# Reading a minibinder's interface with a Crp/Fnr regulator

The starting design is a 64-residue minibinder that lays two helices against a Crp/Fnr family transcriptional regulator from Dehalobacter sp. CF. Both rest on a largely nonpolar helical surface, and helix 2 also reaches the target's strands and loops.

Target: MKDLEIFQALIEEEKTQVIRLARGKQYRKGESLFAEGDPAETIYLVKGGKVLLYKISEDGKELSLDILQENDIFGENTILENTCHTMYAKALENVFVCTCTQKDFNSLLINPIVAFKVISYLSEKLNNYTQQAAVMAFQDNVLNELKHEGVIMIN

Starting binder: SREELERALRRLVRQIDPALPVAERRLRGLGREGDVPQRSIAEYVVEQLEAARAAAQLIRKMSQ

In silico complex, binder last:
């Protein structure tokens, strides 16, 4: 069985603890993992396949936000107790995940090896988001400069 | 090791601190009248940064 990155450095006793806390789940293409408004009590760890995170606009259009794949952790908005999912998740292909409760996942963070891997994962994931935020600011400046010079008409 | 965890935690916080105000400013600039896909992406980015900050705070508390 392929280990998730956050567990790769654990000894066998620690891996046994993870197995006891986690449940494997499979989803077929198009199946929902969760919907906006569902209680956010489950952390998902992708072992295989691709998961789409999306929102549905008021006019019914799907707005894709992210595509998750092997080793991604999601549902992490559930780190704060008593929250609900703010978006939808569905399988884009056959998907295999590990799930555990928020409380059980937080208990695994007591192990500094797991905590280090989770922090490292978040740092890598946020590189994309911080670059995305910088790109948004750069695009706005470029668009404003072009509008000022009359090169383009927006809308 | 604990030292490695603390360094990683500091690095993560240093990534979040400058990025979050930028993302929040972008979201406010779009307002309710902004393009719905752009606003939804900006909201998602803010949410991911806030969740990472919460995770960092939890892990810091647990490592005391």
């Amino acid at each position: 069985m392929k280990d998730l990155e956050i567990f790769q450095a654990l000894i066998e006793e620690e891996k046994t603890q993870v197995i006891r806390l986690a449940r494997g789940k499979q989803y077929r293409k198009g199946e929902s993992l969760f919907a906006e408004g569902d209680p956010a009590e489950t952390i998902y760890l992708v072992k295989g396949g691709k998961v789409l995170l999306y929102k549905i606009s008021e006019d019914g259009k799907e707005l894709s936000l992210d595509i998750l794949q092997e080793n991604d952790i999601f549902g992490e908005n559930t780190i704060l107790e008593n929250t609900c999912h703010t978006m939808y998740a569905k399988a884009l292909e056959n998907v295999f995940v590990c799930t555990c409760t928020q409380k059980d996942f937080n208990s695994l963070l007591i192990n500094p090896i797991v905590a280090f891997k989770v922090i490292s994962y978040l740092s890598e994931k946020l590189n994309n988001y911080t670059q995305q935020a910088a790109v948004m600011a750069f695009q706005d400046n470029v668009l404003n400069e072009l509008k000022h010079e009359g090169v383009i008409m927006i809308n | 090791s604990r030292e490695e965890l603390e360094r990683a935690l500091r690095r993560l916080v240093r990534q979040i601190d400058p990025a979050l105000p930028v993302a929040e400013r972008r979201l406010r600039g779009l307002g309710r009248e902004g393009d719905v896909p752009q606003r939804s992406i900006a909201e998602y980015v803010v949410e991911q940064l806030e969740a990472a900050r919460a995770a960092a705070q939890l892990i810091r508390k647990m490592s005391q």

All structures and changes in binding here come from computation, not experiment. Each mutant alters the binder and is compared with its parent, the best design so far.

## The strand edge and helix 1

Problem: What does Tyr44Phe do in helix 2?

Solution: It is predicted to boost binding, and the mutant becomes the parent. The ring keeps target Leu65, Met87 and Tyr129, while losing contact with Leu53 and hydrogen bonds to Asp66 and Tyr129. This mostly nonpolar site may suit a ring without a hydroxyl.

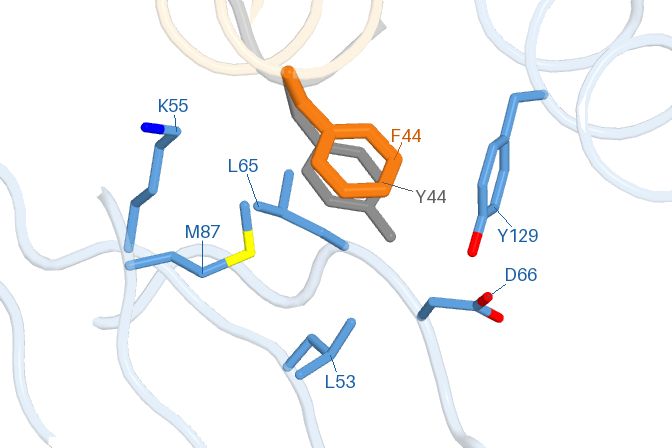
Tyr44Phe near target Leu65, Asp66, Met87 and Tyr129, with the old side chain gray, the new one orange and target residues blue. Only one of the repeated predictions is pictured each time, with dashes for its possible hydrogen bonds; the description keeps to bonds found in a majority of the models.

Problem: How does Ala8Lys/Gln15Tyr fare in helix 1?

Solution: It is predicted to bind far worse, with no reliable placement on the target. Binder Ala8 lay against target Phe116 and Ile119, and binder Gln15 hydrogen-bonded to target Ser123. Crowding or lost bonds could be responsible.

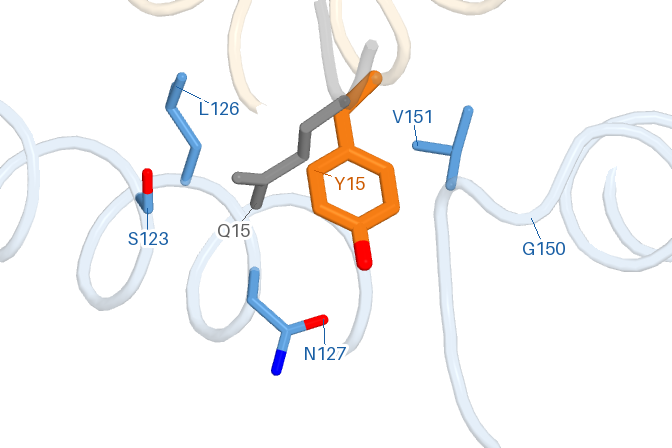
Gln15Tyr beside target Ser123, Leu126 and Asn127.

Problem: Does Val22Leu matter in helix 1?

Solution: Predicted binding hardly changes. Valine only grazes target Val142 and Leu146, while leucine rests against Glu145, apparently a peripheral contact.

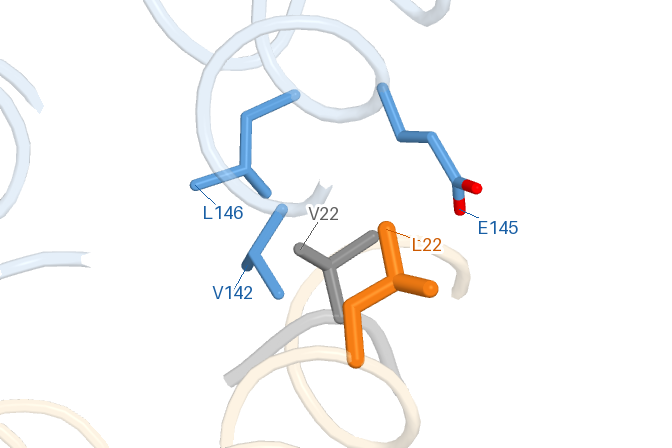
Val22Leu near target Val142, Glu145 and Leu146.

Problem: What follows from Met62Gln, late in helix 2?

Solution: Binding is predicted to hold steady. Methionine touches target Asn106, Leu109 and Ile110; glutamine keeps Ile110 and hydrogen-bonds to the Asn106 backbone, perhaps offsetting the lost packing.

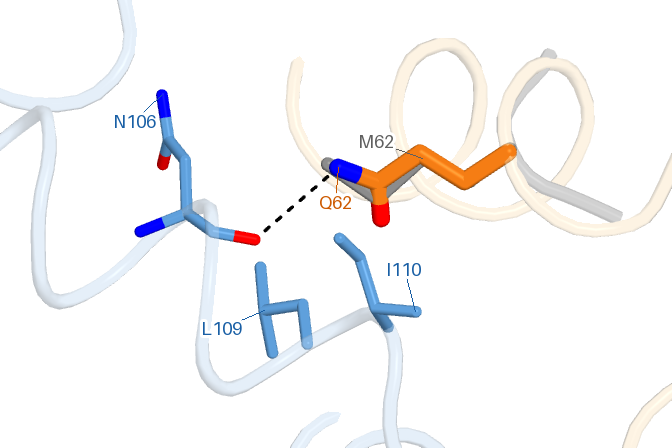
Met62Gln with target Asn106, Leu109 and Ile110.

## Nonpolar faces and charged neighbors

Problem: What comes of Leu9Glu/Gln38Met, one mutation in each helix?

Solution: The result is a large predicted loss. Glutamate barely reaches target Ile119, which leucine packed against, and binder residue 38 shifts from target Ala137 to Met136. A charge on the nonpolar face is the likelier cause, though neither mutation is tested alone.

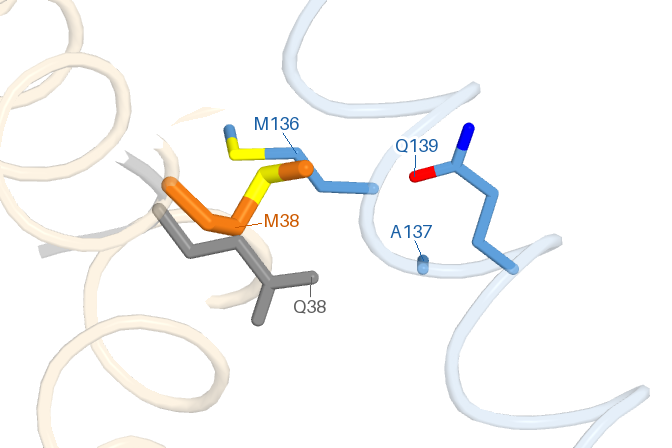
Gln38Met near target Met136, Ala137 and Gln139.

Problem: How does Phe44Leu compare with the parent?

Solution: It is predicted to diminish binding sharply, and no dependable pose emerges. Leucine is hydrophobic too, so filling the space among target Leu65, Met87 and Tyr129 probably takes a broad, flat ring.

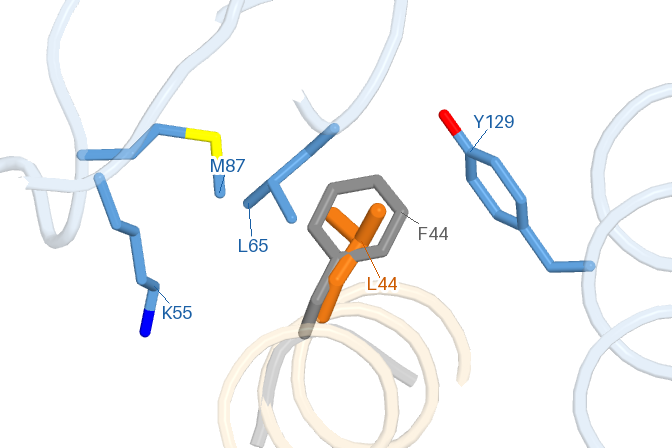
Phe44Leu among target Lys55, Leu65, Met87 and Tyr129.

Problem: What happens with Glu43Arg/Glu47Arg in helix 2?

Solution: The mutant is predicted to bind much worse, and its position becomes uncertain. Both glutamates formed salt bridges with target Lys55, and binder Glu47 also hydrogen-bonded to target Thr86. Arginines would plausibly repel that lysine.

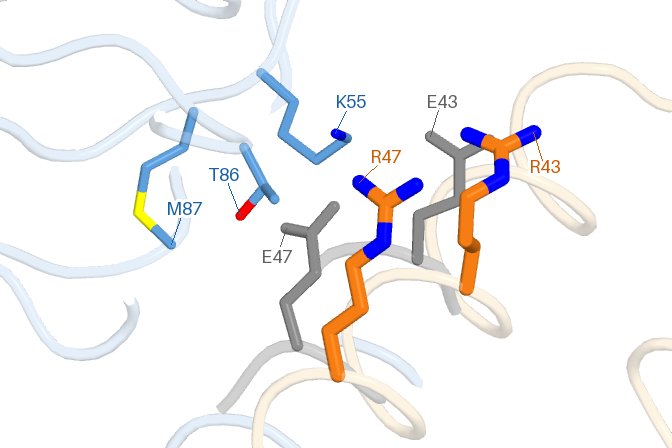
Glu43Arg/Glu47Arg near target Lys55, Thr86 and Met87.

Problem: What is the effect of Glu4Gln, early in helix 1?

Solution: Predicted binding stays about level. Both side chains lie against target Phe116, suggesting that this contact does not need the charge.

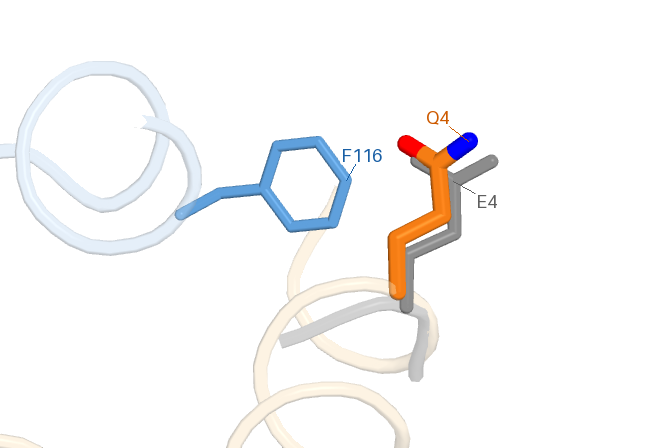
Glu4Gln beside target Phe116.

## The ends of helix 2 and the target's helical surface

Problem: What does Ser63His do at the tip of helix 2?

Solution: It gives a predicted gain and is carried forward. Serine had no lasting contact, whereas histidine hydrogen-bonds to the backbone of target Leu109 and packs against Ile110, Pro112 and Ala115. Its polar ring seems to extend the interface, although binder Met62 loses target Ile110.

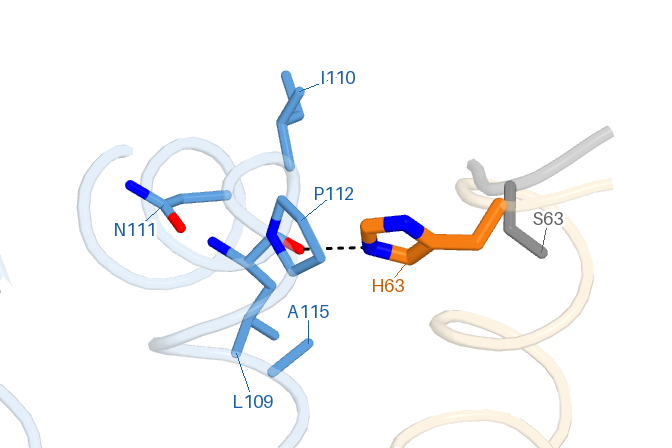
Ser63His near target Leu109, Ile110, Pro112 and Ala115.

Problem: How does Ile41Val/Ala42Glu fare, early in helix 2?

Solution: This mutant is predicted to bind better and becomes the parent. Valine keeps isoleucine's contact with target Met136 and adds Ala133. Glutamate just brushes target Ala133 and Ala137, where alanine had no steady contact. Binder Arg26 and Val45 also gain packing, so the helices may settle more snugly, but neither mutation can be credited alone.

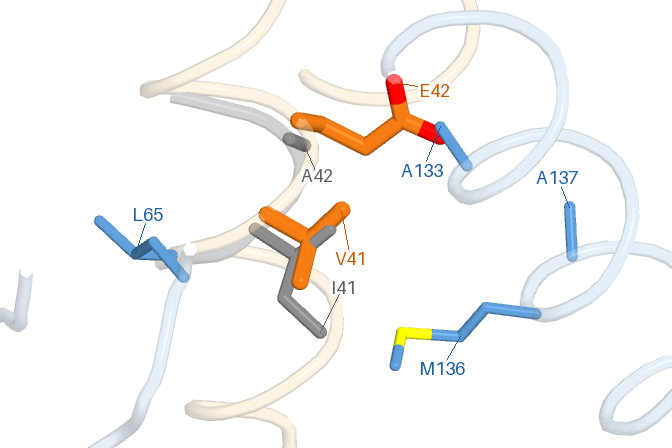
Ile41Val/Ala42Glu with target Leu65, Ala133, Met136 and Ala137.

Problem: What follows from Gln15Arg in helix 1?

Solution: It is predicted to diminish binding. Glutamine hydrogen-bonds to both the side chain and backbone of target Ser123; the longer arginine bonds to Asn127 instead, apparently a poorer exchange.

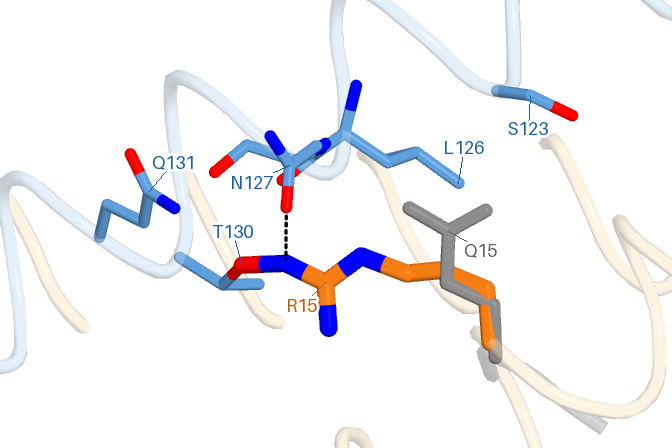
Gln15Arg near target Ser123, Asn127 and Thr130.

Problem: Does Glu43Met matter in helix 2?

Solution: Little changes in predicted binding. In this parent the glutamate only skims target Lys55, as does methionine. Binder Glu47 is therefore probably the lysine's more important partner.

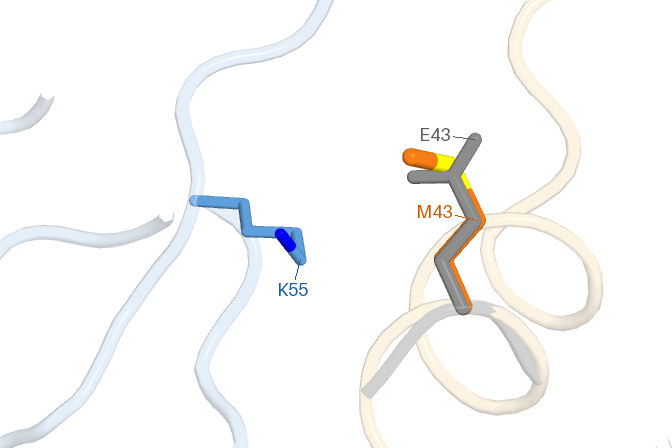
Glu43Met beside target Lys55.

## Along helix 2 and the connecting loop

Problem: What does Ala51Gly do, midway along helix 2?

Solution: The prediction is essentially unchanged. Alanine rests on target Asn77, while glycine scarcely meets Asn77 and Thr78, so the methyl group seems to contribute little.

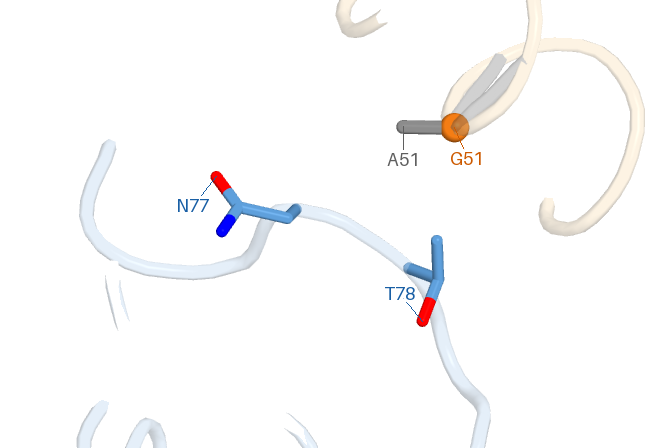
Ala51Gly near target Asn77 and Thr78.

Problem: What comes of Pro37Arg/Ala52Leu, both in helix 2?

Solution: A large predicted loss follows. Proline grazed target Leu63 and Met136, while arginine hydrogen-bonds to the Ser64 backbone. Leucine keeps alanine's contact with target Leu126 and adds Leu122. These additions do not explain the loss, though binder Gln15's reduced packing on target Ser123 hints at a shifted fit.

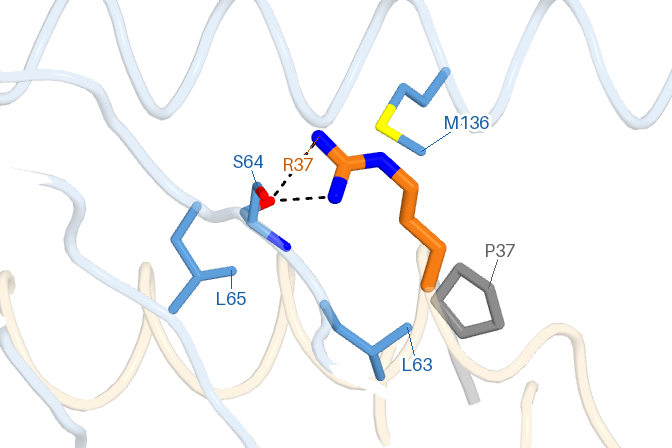
Pro37Arg near target Leu63, Ser64, Leu65 and Met136.

Problem: How does Ile59Gln fare, late in helix 2?

Solution: It is predicted to bind far worse, with no trustworthy pose. Isoleucine packs against target Leu109 and Ile119, where a polar amide would probably lack hydrogen-bond partners.

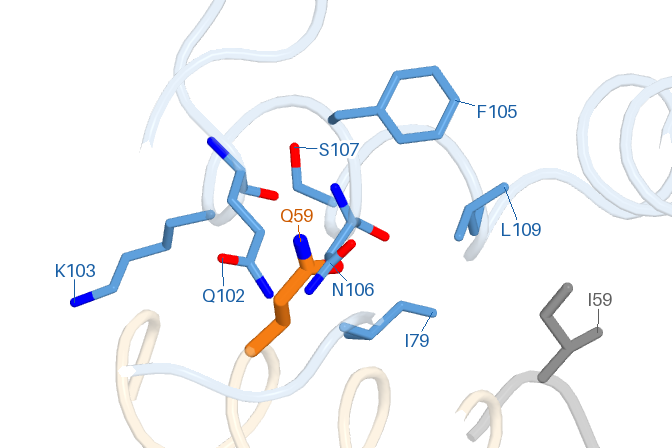
Ile59Gln overlaid on the parent's pose, near target Ile79, Phe105, Asn106 and Leu109.

Problem: What is the effect of Leu49Ser in helix 2?

Solution: Predicted binding falls steeply, and the binder cannot be placed reliably. Leucine covers target Leu126 and Thr130; small, polar serine likely leaves a gap and may also loosen the binder's own core.

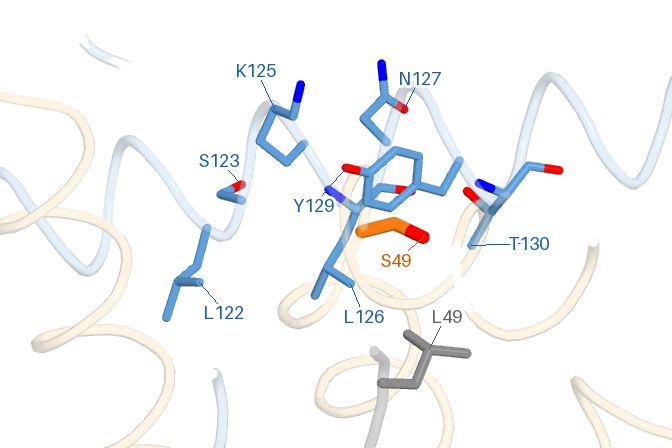
Leu49Ser overlaid on the parent's pose, near target Leu126, Tyr129 and Thr130.

Problem: What happens with Leu30Tyr/Ala52Leu, in the loop and helix 2?

Solution: The pair is predicted to diminish binding greatly, leaving the pose unresolved. Binder Leu30 had no steady target contact, while binder Ala52 sat against target Leu126. Both mutants containing Ala52Leu fare badly, which suggests crowding, but that mutation is never isolated.

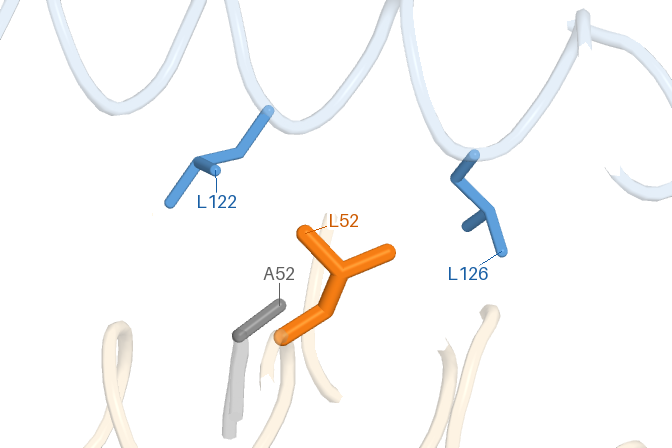
Ala52Leu beside target Leu122 and Leu126.

## The assembled interface

The best design carries Ile41Val/Ala42Glu/Tyr44Phe/Ser63His and is predicted to bind far better than the start.

Final binder: SREELERALRRLVRQIDPALPVAERRLRGLGREGDVPQRSVEEFVVEQLEAARAAAQLIRKMHQ

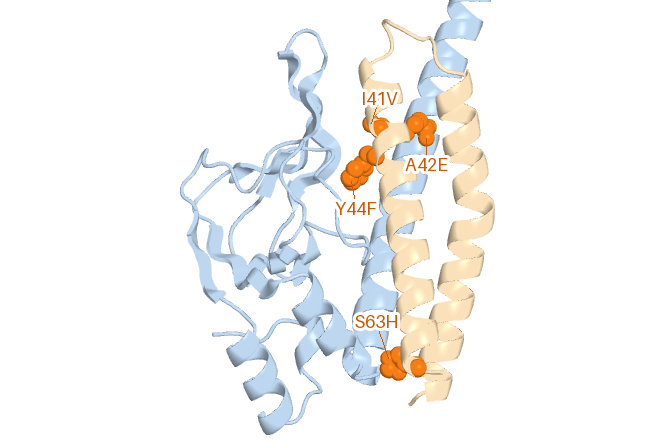
The final complex, with the target pale blue, the binder pale orange and side chains that differ from the start as orange spheres.

## What this target wants

The predictions favor a hydrophobic center: binder Phe44 against target Leu65, Met87 and Tyr129, binder Leu49 against target Leu126 and Thr130, and binder Ile59 against target Leu109 and Ile119. Paired mutations also suggest keeping binder Leu9 nonpolar and Ala8 and Ala52 small.

Around that center, they favor binder Gln15 bonding to target Ser123, acidic binder Glu47 facing target Lys55, and binder His63 reaching the backbone of target Leu109. Binder Val41 and Glu42 are favored as a pair, while positions 4, 22, 43, 51 and 62 each tolerate a substitution.

The changes to avoid are polar side chains at binder positions 49 and 59, losing the ring at 44, arginine at 15, and reversing both charges opposite target Lys55.